Q: The site on this target is a patch of helices with a greasy centre, rich in leucine, ringed by acidic and basic side chains, with a short polar loop at one edge. A binder has to bury oily side chains in the middle and still satisfy the charges around them. The target is FliT, a flagella biosynthesis regulatory protein from Erwiniaceae, and the binder is a nanobody, a single antibody domain, numbered straight along its chain.
Target sequence: MSHLPHVFETYQHLLSLSQNMLRLANDGEWDALIATEVDYVSAVEKMALVTQKHSLSDRTLQQIRPVLRHLIDNETEVKRLLQQRQDELSRLIAGSTTQRNVLHAYGNLSGQLLMPHDHN
Starting binder sequence: QVQLVESGGGLVQAGGSLRLSCAASRSTSLIVIMGWYRQAPGKQRELVADITRRGSTNYADSVKGRFTIARDNAKNTAYLQMNSLKPEDTAVYYCNARFALGLDEPLWGQGTQVTVSS

Predicted starting complex, target first:
């Protein structure tokens, strides 16, 4: 069990980033959300490496499942809030460069936030 | 609840091609490995191919050079291009997904039949 504290710390970091992303999306802080999403994706990749290198007990895996469900639910809600915002911007019919730039960046964020475009 | 939906199976002549698709019902960054296993009647389920989010691939020796796996992370969808099909490729093909959190209980699709006639 020498690796359990490292795994636990990594899960706590991932949860913190997930909760922060949800708060930022609810508050309409889209620039900060983009920055936090970069950290979240990096933390997901780190978690995958940690769990690939360490055999976790069945008990530990059962304790992690509620965490997984919570993370997926948070991603779903963040994506819902982003889609809602994108729909609002589309309806406004951007006549200004600022509105069009925001809509373009927002479309890219939906493709990059949590799910970057195919790199191949 | 995340579910996997497979499509693209069917009947094909030897030497032909098929493309399988597998889409996760919820788009999540937490699915870090997607792939396919296959099971012929009376045999154990075996890995065919898998792919990580970064595009690192793994293939069974029996399909190397004939099958290609690809992944669209934005859609949480994996694709298996199967070329130069042989009768021994006949099986039910199951989509598989593994989460970042180290769960040993991967998600499985319901399976799609691939039949390769002589």
């Amino acid at each position: 069990m020498s690796h359990l504290p490292h795994v636990f710390e990594t899960y706590q970091h991932l949860l913190s980033l997930s909760q922060n992303m949800l708060r930022l999306a609810n508050d309409g802080e889209w620039d900060a959300l983009i920055a936090t999403e970069v950290d979240y994706v990096s933390a997901v990749e780190k978690m995958a490496l940690v769990t690939q290198k360490h055999s976790l007990s069945d008990r530990t895996l059962q304790q992690i499942r509620p965490v997984l469900r919570h993370l997926i639910d948070n991603e779903t809600e963040v994506k819902r809030l982003l889609q809602q915002r994108q729909d609002e911007l589309s309806r406004l019919i951007a006549g200004s460069t600022t509105q069009r730039n925001v809509l373009h960046a927002y479309g890219n964020l939906s493709g990059q936030l949590l799910m970057p475009h195919d790199h191949n | 609840q995340v579910q996997l939906v497979e499509s693209g199976g069917g009947l094909v002549q030897a030497g032909g091609s098929l493309r399988l698709s597998c889409a996760a019902s919820r788009s999540t960054s937490l699915i870090v490995i997607m792939g396919w296993y296959r099971q012929a009647p009376g045999k154990q389920r075996e890995l065919v191919a898998d792919i990580t989010r970064r595009g690192s691939t793994n293939y069974a020796d029996s399909v190397k050079g004939r099958f290609t796996i690809a992944r669209d992370n934005a859609k949480n969808t994996a694709y298996l291009q199967m070329n130069s099909l042989k009768p021994e490729d006949t099986a039910v093909y199951y989509c598989n997904a593994r989460f970042a959190l180290g769960l040993d209980e991967p998600l499985w699709g319901q399976g799609t039949q691939v039949t390769v006639s002589s």
How does the starting design meet that problem?

A: Mostly with its first and third loops, CDR1 and CDR3. All of this is computed, the structures and the binding outcomes alike; nothing here is a laboratory measurement. In the model, the binder's Leu101 in CDR3 sits deepest, among target Tyr11, Met47, Ile64, Val67, Leu68 and Leu71. Leu30 in CDR1 and Phe99 in CDR3 cover neighbouring parts of the greasy patch. Around the edge, binder Arg26 pairs with target Asp73, Arg54 with Glu45, and Glu105 with Arg65.

Q: Start at that rim. What is the net effect on predicted binding when the starting design is altered to give the E105Y mutant?

A: A net loss, by prediction. Glu105, in CDR3, forms a salt bridge with target Arg65. Tyrosine carries no negative charge to answer that arginine, which probably accounts for the drop. The model finds no trustworthy placement for the mutant, so its new contacts can't be read. The starting design stays the best so far.

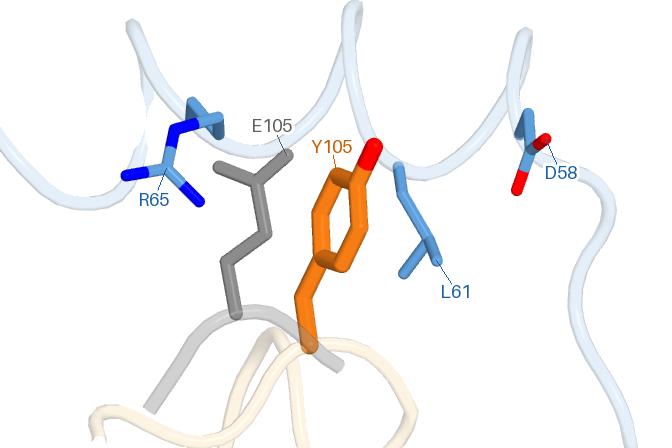
Close-up of E105Y, with the old side chain in gray, the new one in orange and target residues Asp58, Leu61 and Arg65 in blue. The close-ups each come from a single predicted structure, whose polar contacts are dashed; the description keeps to bonds found in a majority of the models.

Q: How would F99T change the binder's predicted engagement with the target?

A: It is expected to weaken it. Phe99, in CDR3, lies against target Leu68 and Ile72. Threonine is smaller and partly polar, so it likely offers those two residues much less greasy surface. The mutant's own pose is unreliable, and the mutation is not kept.

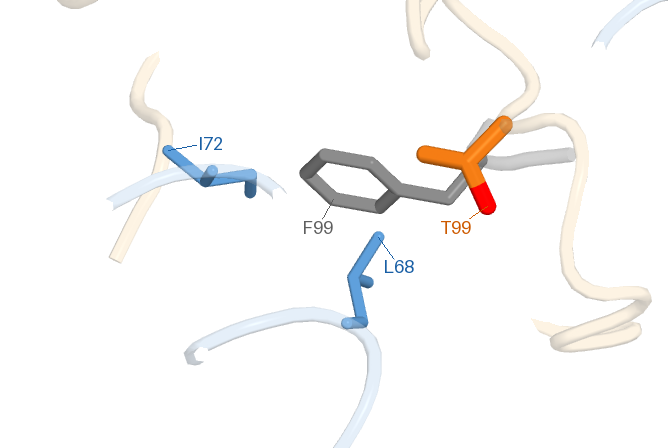
Close-up of F99T beside target residues Leu68 and Ile72.

Q: Is predicted binding impaired by L101Y?

A: Yes, severely, according to the model. Leu101 is the CDR3 residue buried among target Tyr11, Met47, Ile64, Val67, Leu68 and Leu71, and its backbone also hydrogen-bonds to Tyr11. Tyrosine is bulkier and brings a hydroxyl into greasy surroundings, a plausible reason for the loss. No dependable pose emerges, and Leu101 stays.

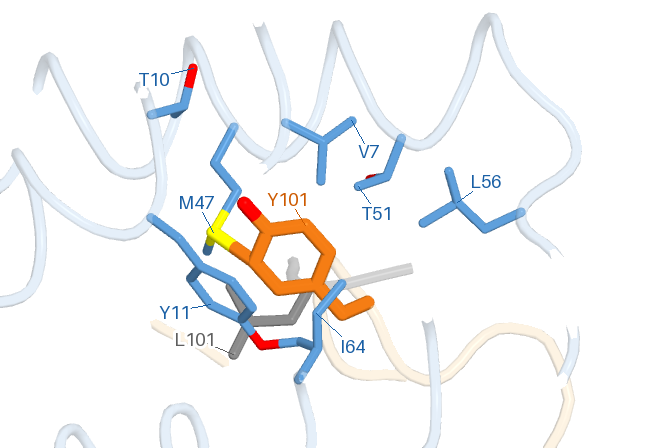
Close-up of L101Y, with target residues including Tyr11, Met47 and Ile64.

Q: Assess whether L30D damages predicted binding to the target.

A: It does, and the predicted loss is large. Leu30, in CDR1, rests on target Val44, Leu68, Leu71 and Ile72. Aspartate would put a negative charge against that oily surface, which is probably very unfavourable. The mutant has no pose worth interpreting, and the best design so far is unchanged.

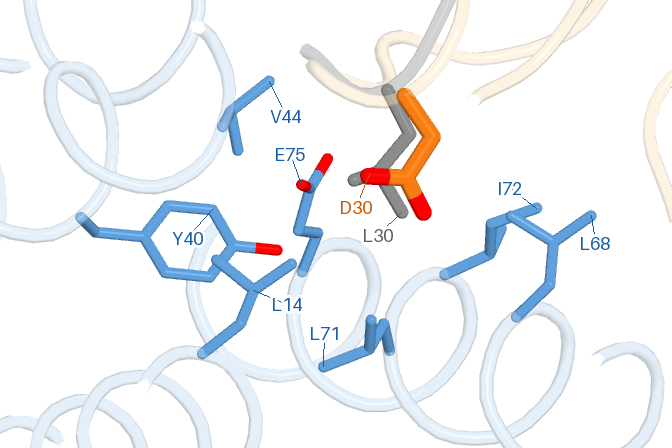
Close-up of L30D, laid onto the earlier design's pose, with target residues including Val44, Leu68, Leu71 and Ile72.

Q: Does G102D improve predicted binding, or is it a liability?

A: Neither; the prediction is roughly neutral. Gly102, in CDR3, makes only slight contact with target Leu61. Asp102 gains a salt bridge with target Arg65, but binder Glu105 already pairs with that arginine in the starting design, so the extra charge may be largely redundant. Gly102 is retained.

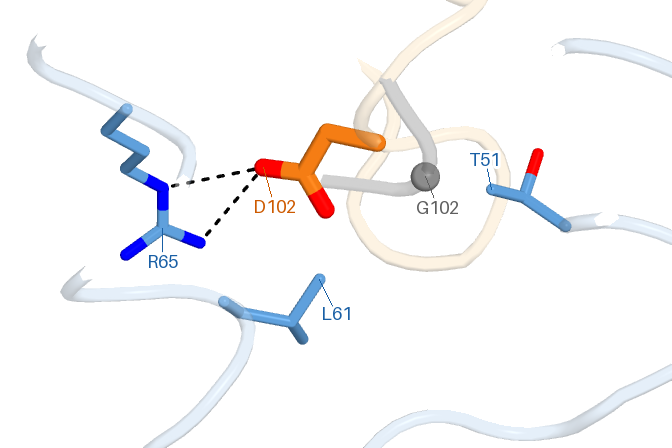
Close-up of G102D near target residues Thr51, Leu61 and Arg65.

Q: Same position, different chemistry. What is the net effect on predicted binding of G102L?

A: A net gain, by prediction, and this mutant becomes the best design so far. Where glycine has no side chain to offer, Leu102 lies against target Ile64 and Leu68. The added greasy contact probably outweighs a small cost nearby, where Leu101 loses its touch on target Leu71.

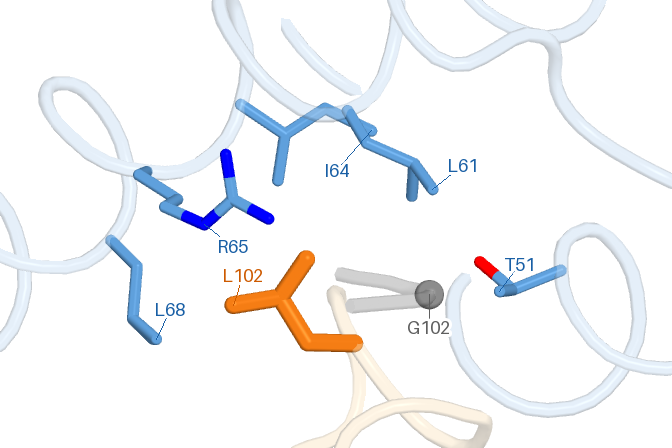
Close-up of G102L, with target residues including Leu61, Ile64 and Leu68.

Q: With Leu102 in place, how would L101S change the predicted engagement?

A: It is predicted to weaken it greatly. In this design Leu101 contacts target Met47, Ile64 and Leu68. Serine is small and polar, so it likely leaves that greasy pocket poorly filled. The model can't place the mutant with confidence, and Leu101 is kept.

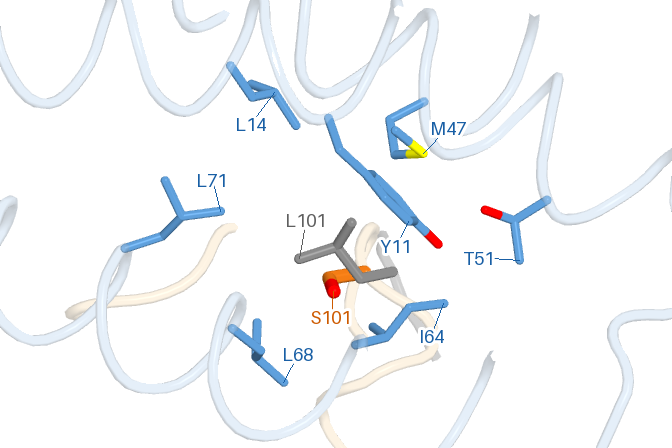
Close-up of L101S, laid onto the earlier design's pose, with target residues including Met47, Ile64 and Leu68.

Q: Is predicted binding impaired by L30F, which at least stays hydrophobic?

A: Yes, it is modelled as impaired, though less drastically than with L30D. Phe30 still reaches target Val44, Leu68 and Leu71 and adds Leu14 and Tyr40. But it gives up Ile72, and binder Arg26 loses its contact with Ile72 too. The larger ring may fit less well here, though the contact list alone doesn't settle it. Leu30 stays.

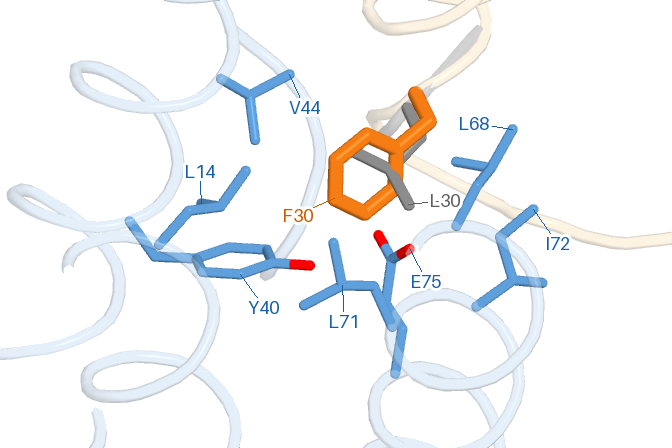
Close-up of L30F, with target residues including Leu14, Tyr40, Val44 and Ile72.

Q: Assess whether L101R damages predicted binding.

A: It does, and badly, by prediction. The position faces target Met47, Ile64 and Leu68, and arginine would bring a positive charge among them with no acidic partner seen there. That is the likely problem. The pose is again unreliable, and the best design so far stands.

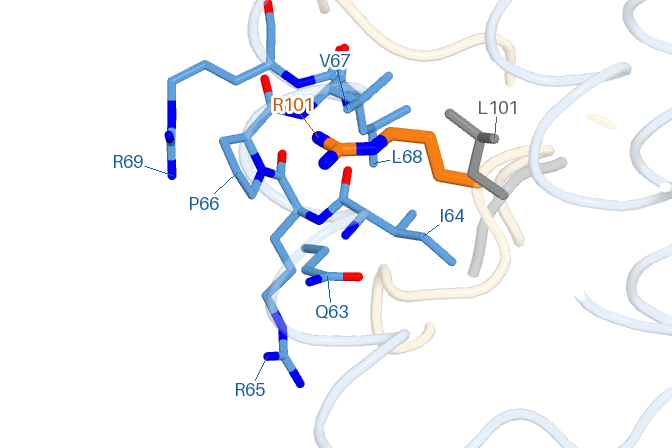
Close-up of L101R, laid onto the earlier design's pose, with target residues including Ile64, Arg65 and Leu68.

Q: Does S29K improve predicted binding, or is it a liability?

A: It improves it, by prediction, and is carried forward. Ser29, in CDR1, hydrogen-bonds to target Glu75 through both its backbone and its side chain. Lys29 keeps the backbone bond, gives up the side-chain one, and lies along target Tyr40 and Val41. Its longer chain probably helps by covering surface that serine can't reach.

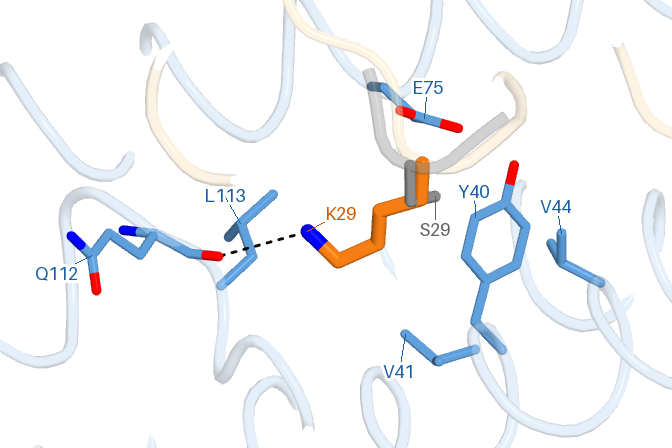
Close-up of S29K, with target residues including Tyr40, Val41 and Glu75.

Q: What is the net effect on predicted binding when the best design so far is altered to give the A100I mutant?

A: A large net loss, as modelled. Ala100, in CDR3, sits against target Met47 and Ala48. Isoleucine is just as greasy but much bulkier, so crowding is the likely cause, though the mutant's uncertain pose can't confirm it. Ala100 remains.

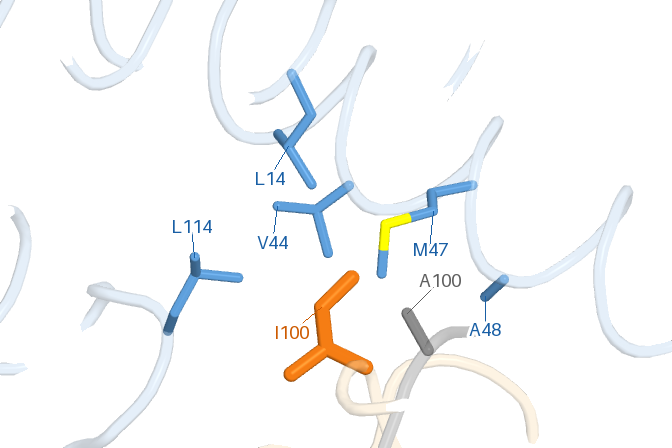
Close-up of A100I, with target residues including Val44, Met47 and Ala48.

Q: How would L103I change the predicted engagement?

A: It is expected to leave it about unchanged. Leu103, in CDR3, touches target Ala48, Thr51 and Gln52. Ile103 keeps the last two and loses Ala48, while Leu101 gains contacts with Val67 and Leu71. The side chains are alike in size and greasiness, which fits a near tie. Leu103 is retained.

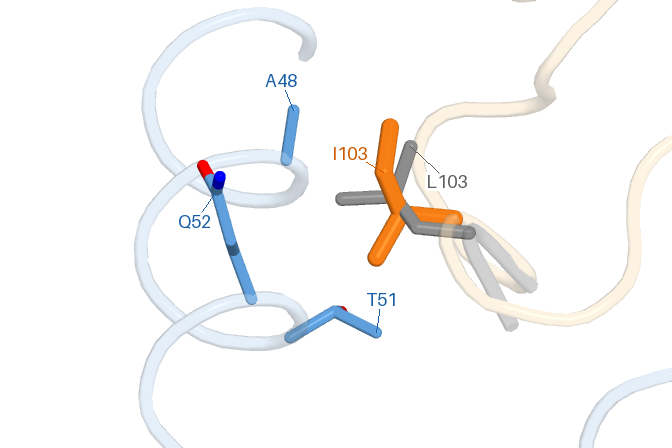
Close-up of L103I beside target residues Ala48, Thr51 and Gln52.

Q: Is predicted binding impaired by L102I?

A: No, it is predicted to be preserved. Leucine and isoleucine at 102 both lie against target Leu61, Ile64 and Leu68. This spot seems to accept either branched, greasy side chain. With no clear gain, Leu102 stays.

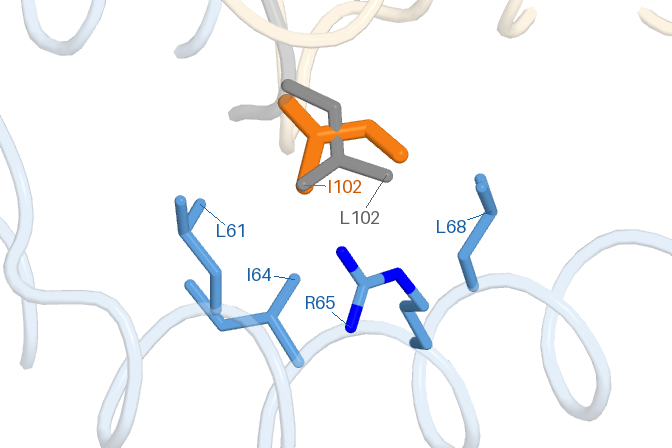
Close-up of L102I, with target residues Leu61, Ile64, Arg65 and Leu68.

Q: Assess whether D104L damages predicted binding.

A: It does, with a large predicted loss. The contacts don't explain it: Asp104, in CDR3, has no steady contact with the target in this design, and the mutant's pose is unreliable. Leucine removes a negative charge, but how that matters here remains open. Asp104 is kept.

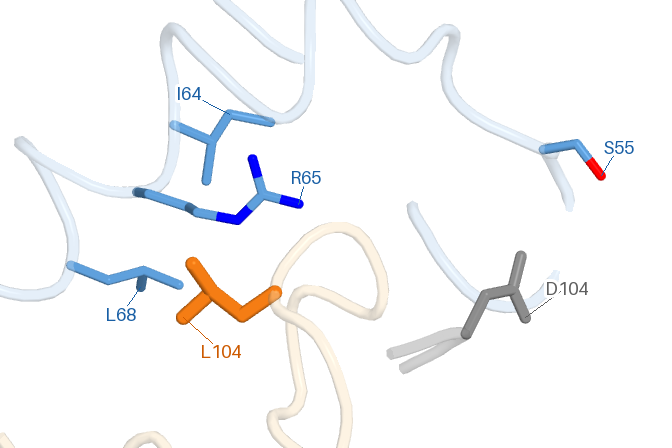
Close-up of D104L, laid onto the earlier design's pose, near target residues Ser55, Ile64, Arg65 and Leu68.

Q: Does K29V improve predicted binding, or is it a liability?

A: It's a marked liability, by prediction. Lys29 covers target Tyr40 and Val41, and its backbone hydrogen-bonds to Glu75. Val29 only grazes Glu75, the binder's pose shifts, and Leu103 loses its contact with Thr51. Valine is probably too short to span the same surface, and it has no polar end. Lys29 stays.

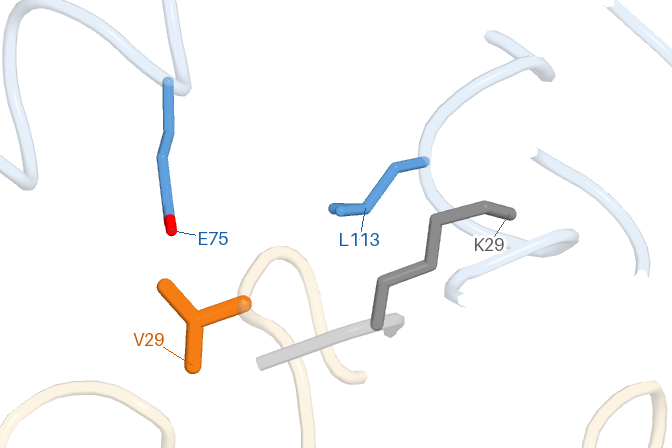
Close-up of K29V, with the old binder laid onto the new pose, near target residues Glu75 and Leu113.

Q: What is the net effect on predicted binding of L103G?

A: A net gain, by prediction, making this the best design so far. Leu103 lies on target Ala48, Thr51 and Gln52; Gly103 only skims Thr51, Gln52, His54 and Leu56. Meanwhile Leu101 regains its backbone hydrogen bond to Tyr11 and its contacts with Val67 and Leu71. Perhaps the smaller residue lets the loop settle so that Leu101 sits better.

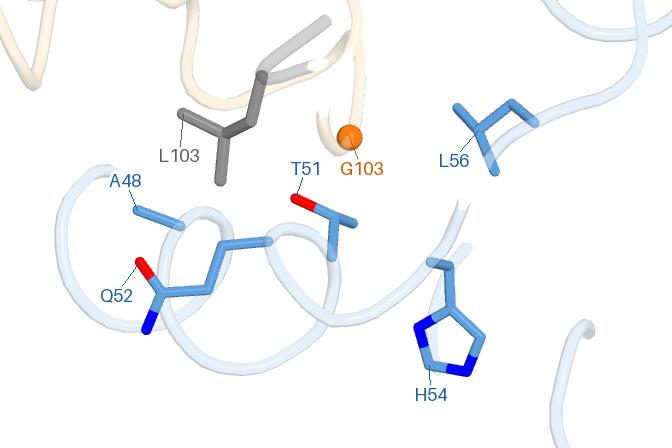
Close-up of L103G, with target residues including Ala48, Thr51, Gln52 and His54.

Q: How would L101F change the predicted engagement now?

A: It is predicted to weaken it severely. Leu101 touches target Tyr11, Ile64, Val67, Leu68 and Leu71. With phenylalanine the binder is modelled in a different pose, where Phe101 meets Met21, Tyr40, Glu75 and Lys79 instead. Greasiness alone evidently isn't enough; the aromatic ring is probably too large for leucine's place. Leu101 stays.

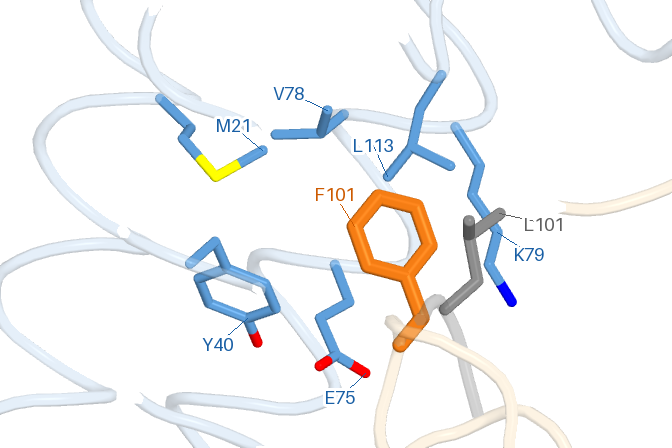
Close-up of L101F, with the old binder laid onto the new pose and target residues including Met21, Tyr40, Glu75 and Lys79.

Q: Is predicted binding impaired by K29Q?

A: No, it is predicted to hold about level. Lys29 now touches target Glu37, Tyr40 and Val41 and forms a salt bridge with Glu37. Gln29 loses that salt bridge but still covers Tyr40 and Val41, adds contact with Glu75, and keeps the backbone hydrogen bond there. Length and a polar end may therefore matter more than charge. Lys29 is retained.

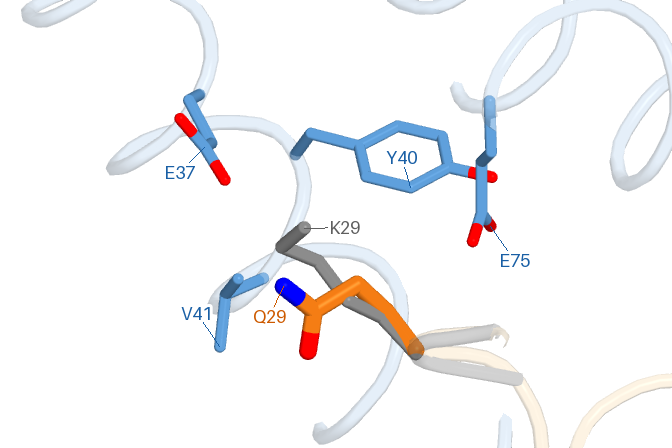
Close-up of K29Q beside target residues Glu37, Tyr40, Val41 and Glu75.

Q: Assess whether R26Y damages predicted binding.

A: It does, and heavily, by prediction. Arg26, in CDR1, pairs with target Asp73, hydrogen-bonds to Thr76 and lies on Ile72. Tyr26 has no steady contact with the target. Thr28 and Leu102 lose contacts too, while Arg54 and Ala100 gain one each. Losing the positive charge opposite Asp73 is a likely cause. Arg26 stays.

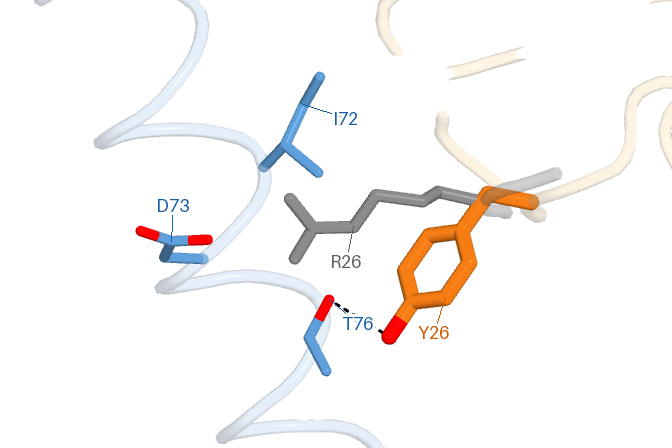
Close-up of R26Y beside target residues Ile72, Asp73 and Thr76.

Q: Which design ends up on top?

A: The one carrying G102L, S29K and L103G together, predicted to bind far better than the starting design. Its modelled interface is confident, and Asp104 now hydrogen-bonds to target His54 and Ser55. Whether it binds in reality is unknown.
Final binder sequence: QVQLVESGGGLVQAGGSLRLSCAASRSTKLIVIMGWYRQAPGKQRELVADITRRGSTNYADSVKGRFTIARDNAKNTAYLQMNSLKPEDTAVYYCNARFALLGDEPLWGQGTQVTVSS

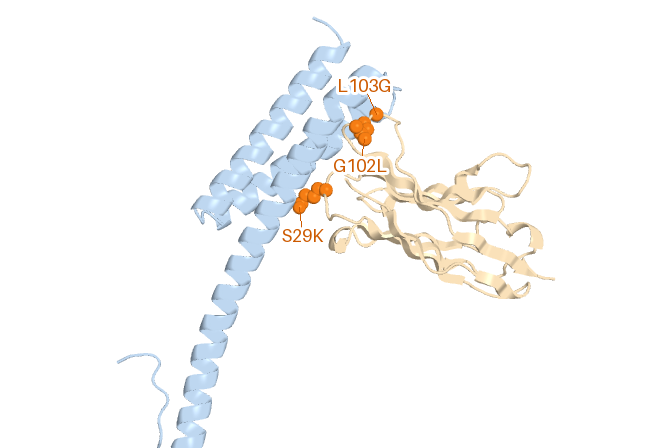
The whole final complex, with the target in pale blue, the binder in pale orange and the side chains that differ from the start as orange spheres.

Q: So what does this target want from a binder?

A: The predictions favor a greasy core of well-fitted side chains inside a ring of matched charges. At 101, keep leucine: tyrosine, serine, arginine and phenylalanine all fare far worse. At 30, leucine beats phenylalanine, and aspartate is very poor. At 99, phenylalanine is preferred to threonine. At 102, leucine or isoleucine serves well, while aspartate did no better than glycine in the starting design.

Small residues matter as well. Alanine at 100 shouldn't grow to isoleucine, and glycine at 103 is favored over leucine, which isoleucine only matches.

At the rim, keep Arg26 facing target Asp73 and Glu105 facing Arg65; tyrosine is a poor substitute for either. Arg54, paired with target Glu45, was never varied, so its worth is untested. At 29, a long side chain with a polar end suits the site: lysine improves on serine, glutamine about equals lysine, and valine fails. Keep Asp104 too, though the reason for its importance is less certain.

What to avoid, then, is charge in the greasy centre, bulk where the fit is close, and the loss of a charge that answers one on the target. A new contact isn't automatically a gain: L30F and G102D both add some without any predicted benefit.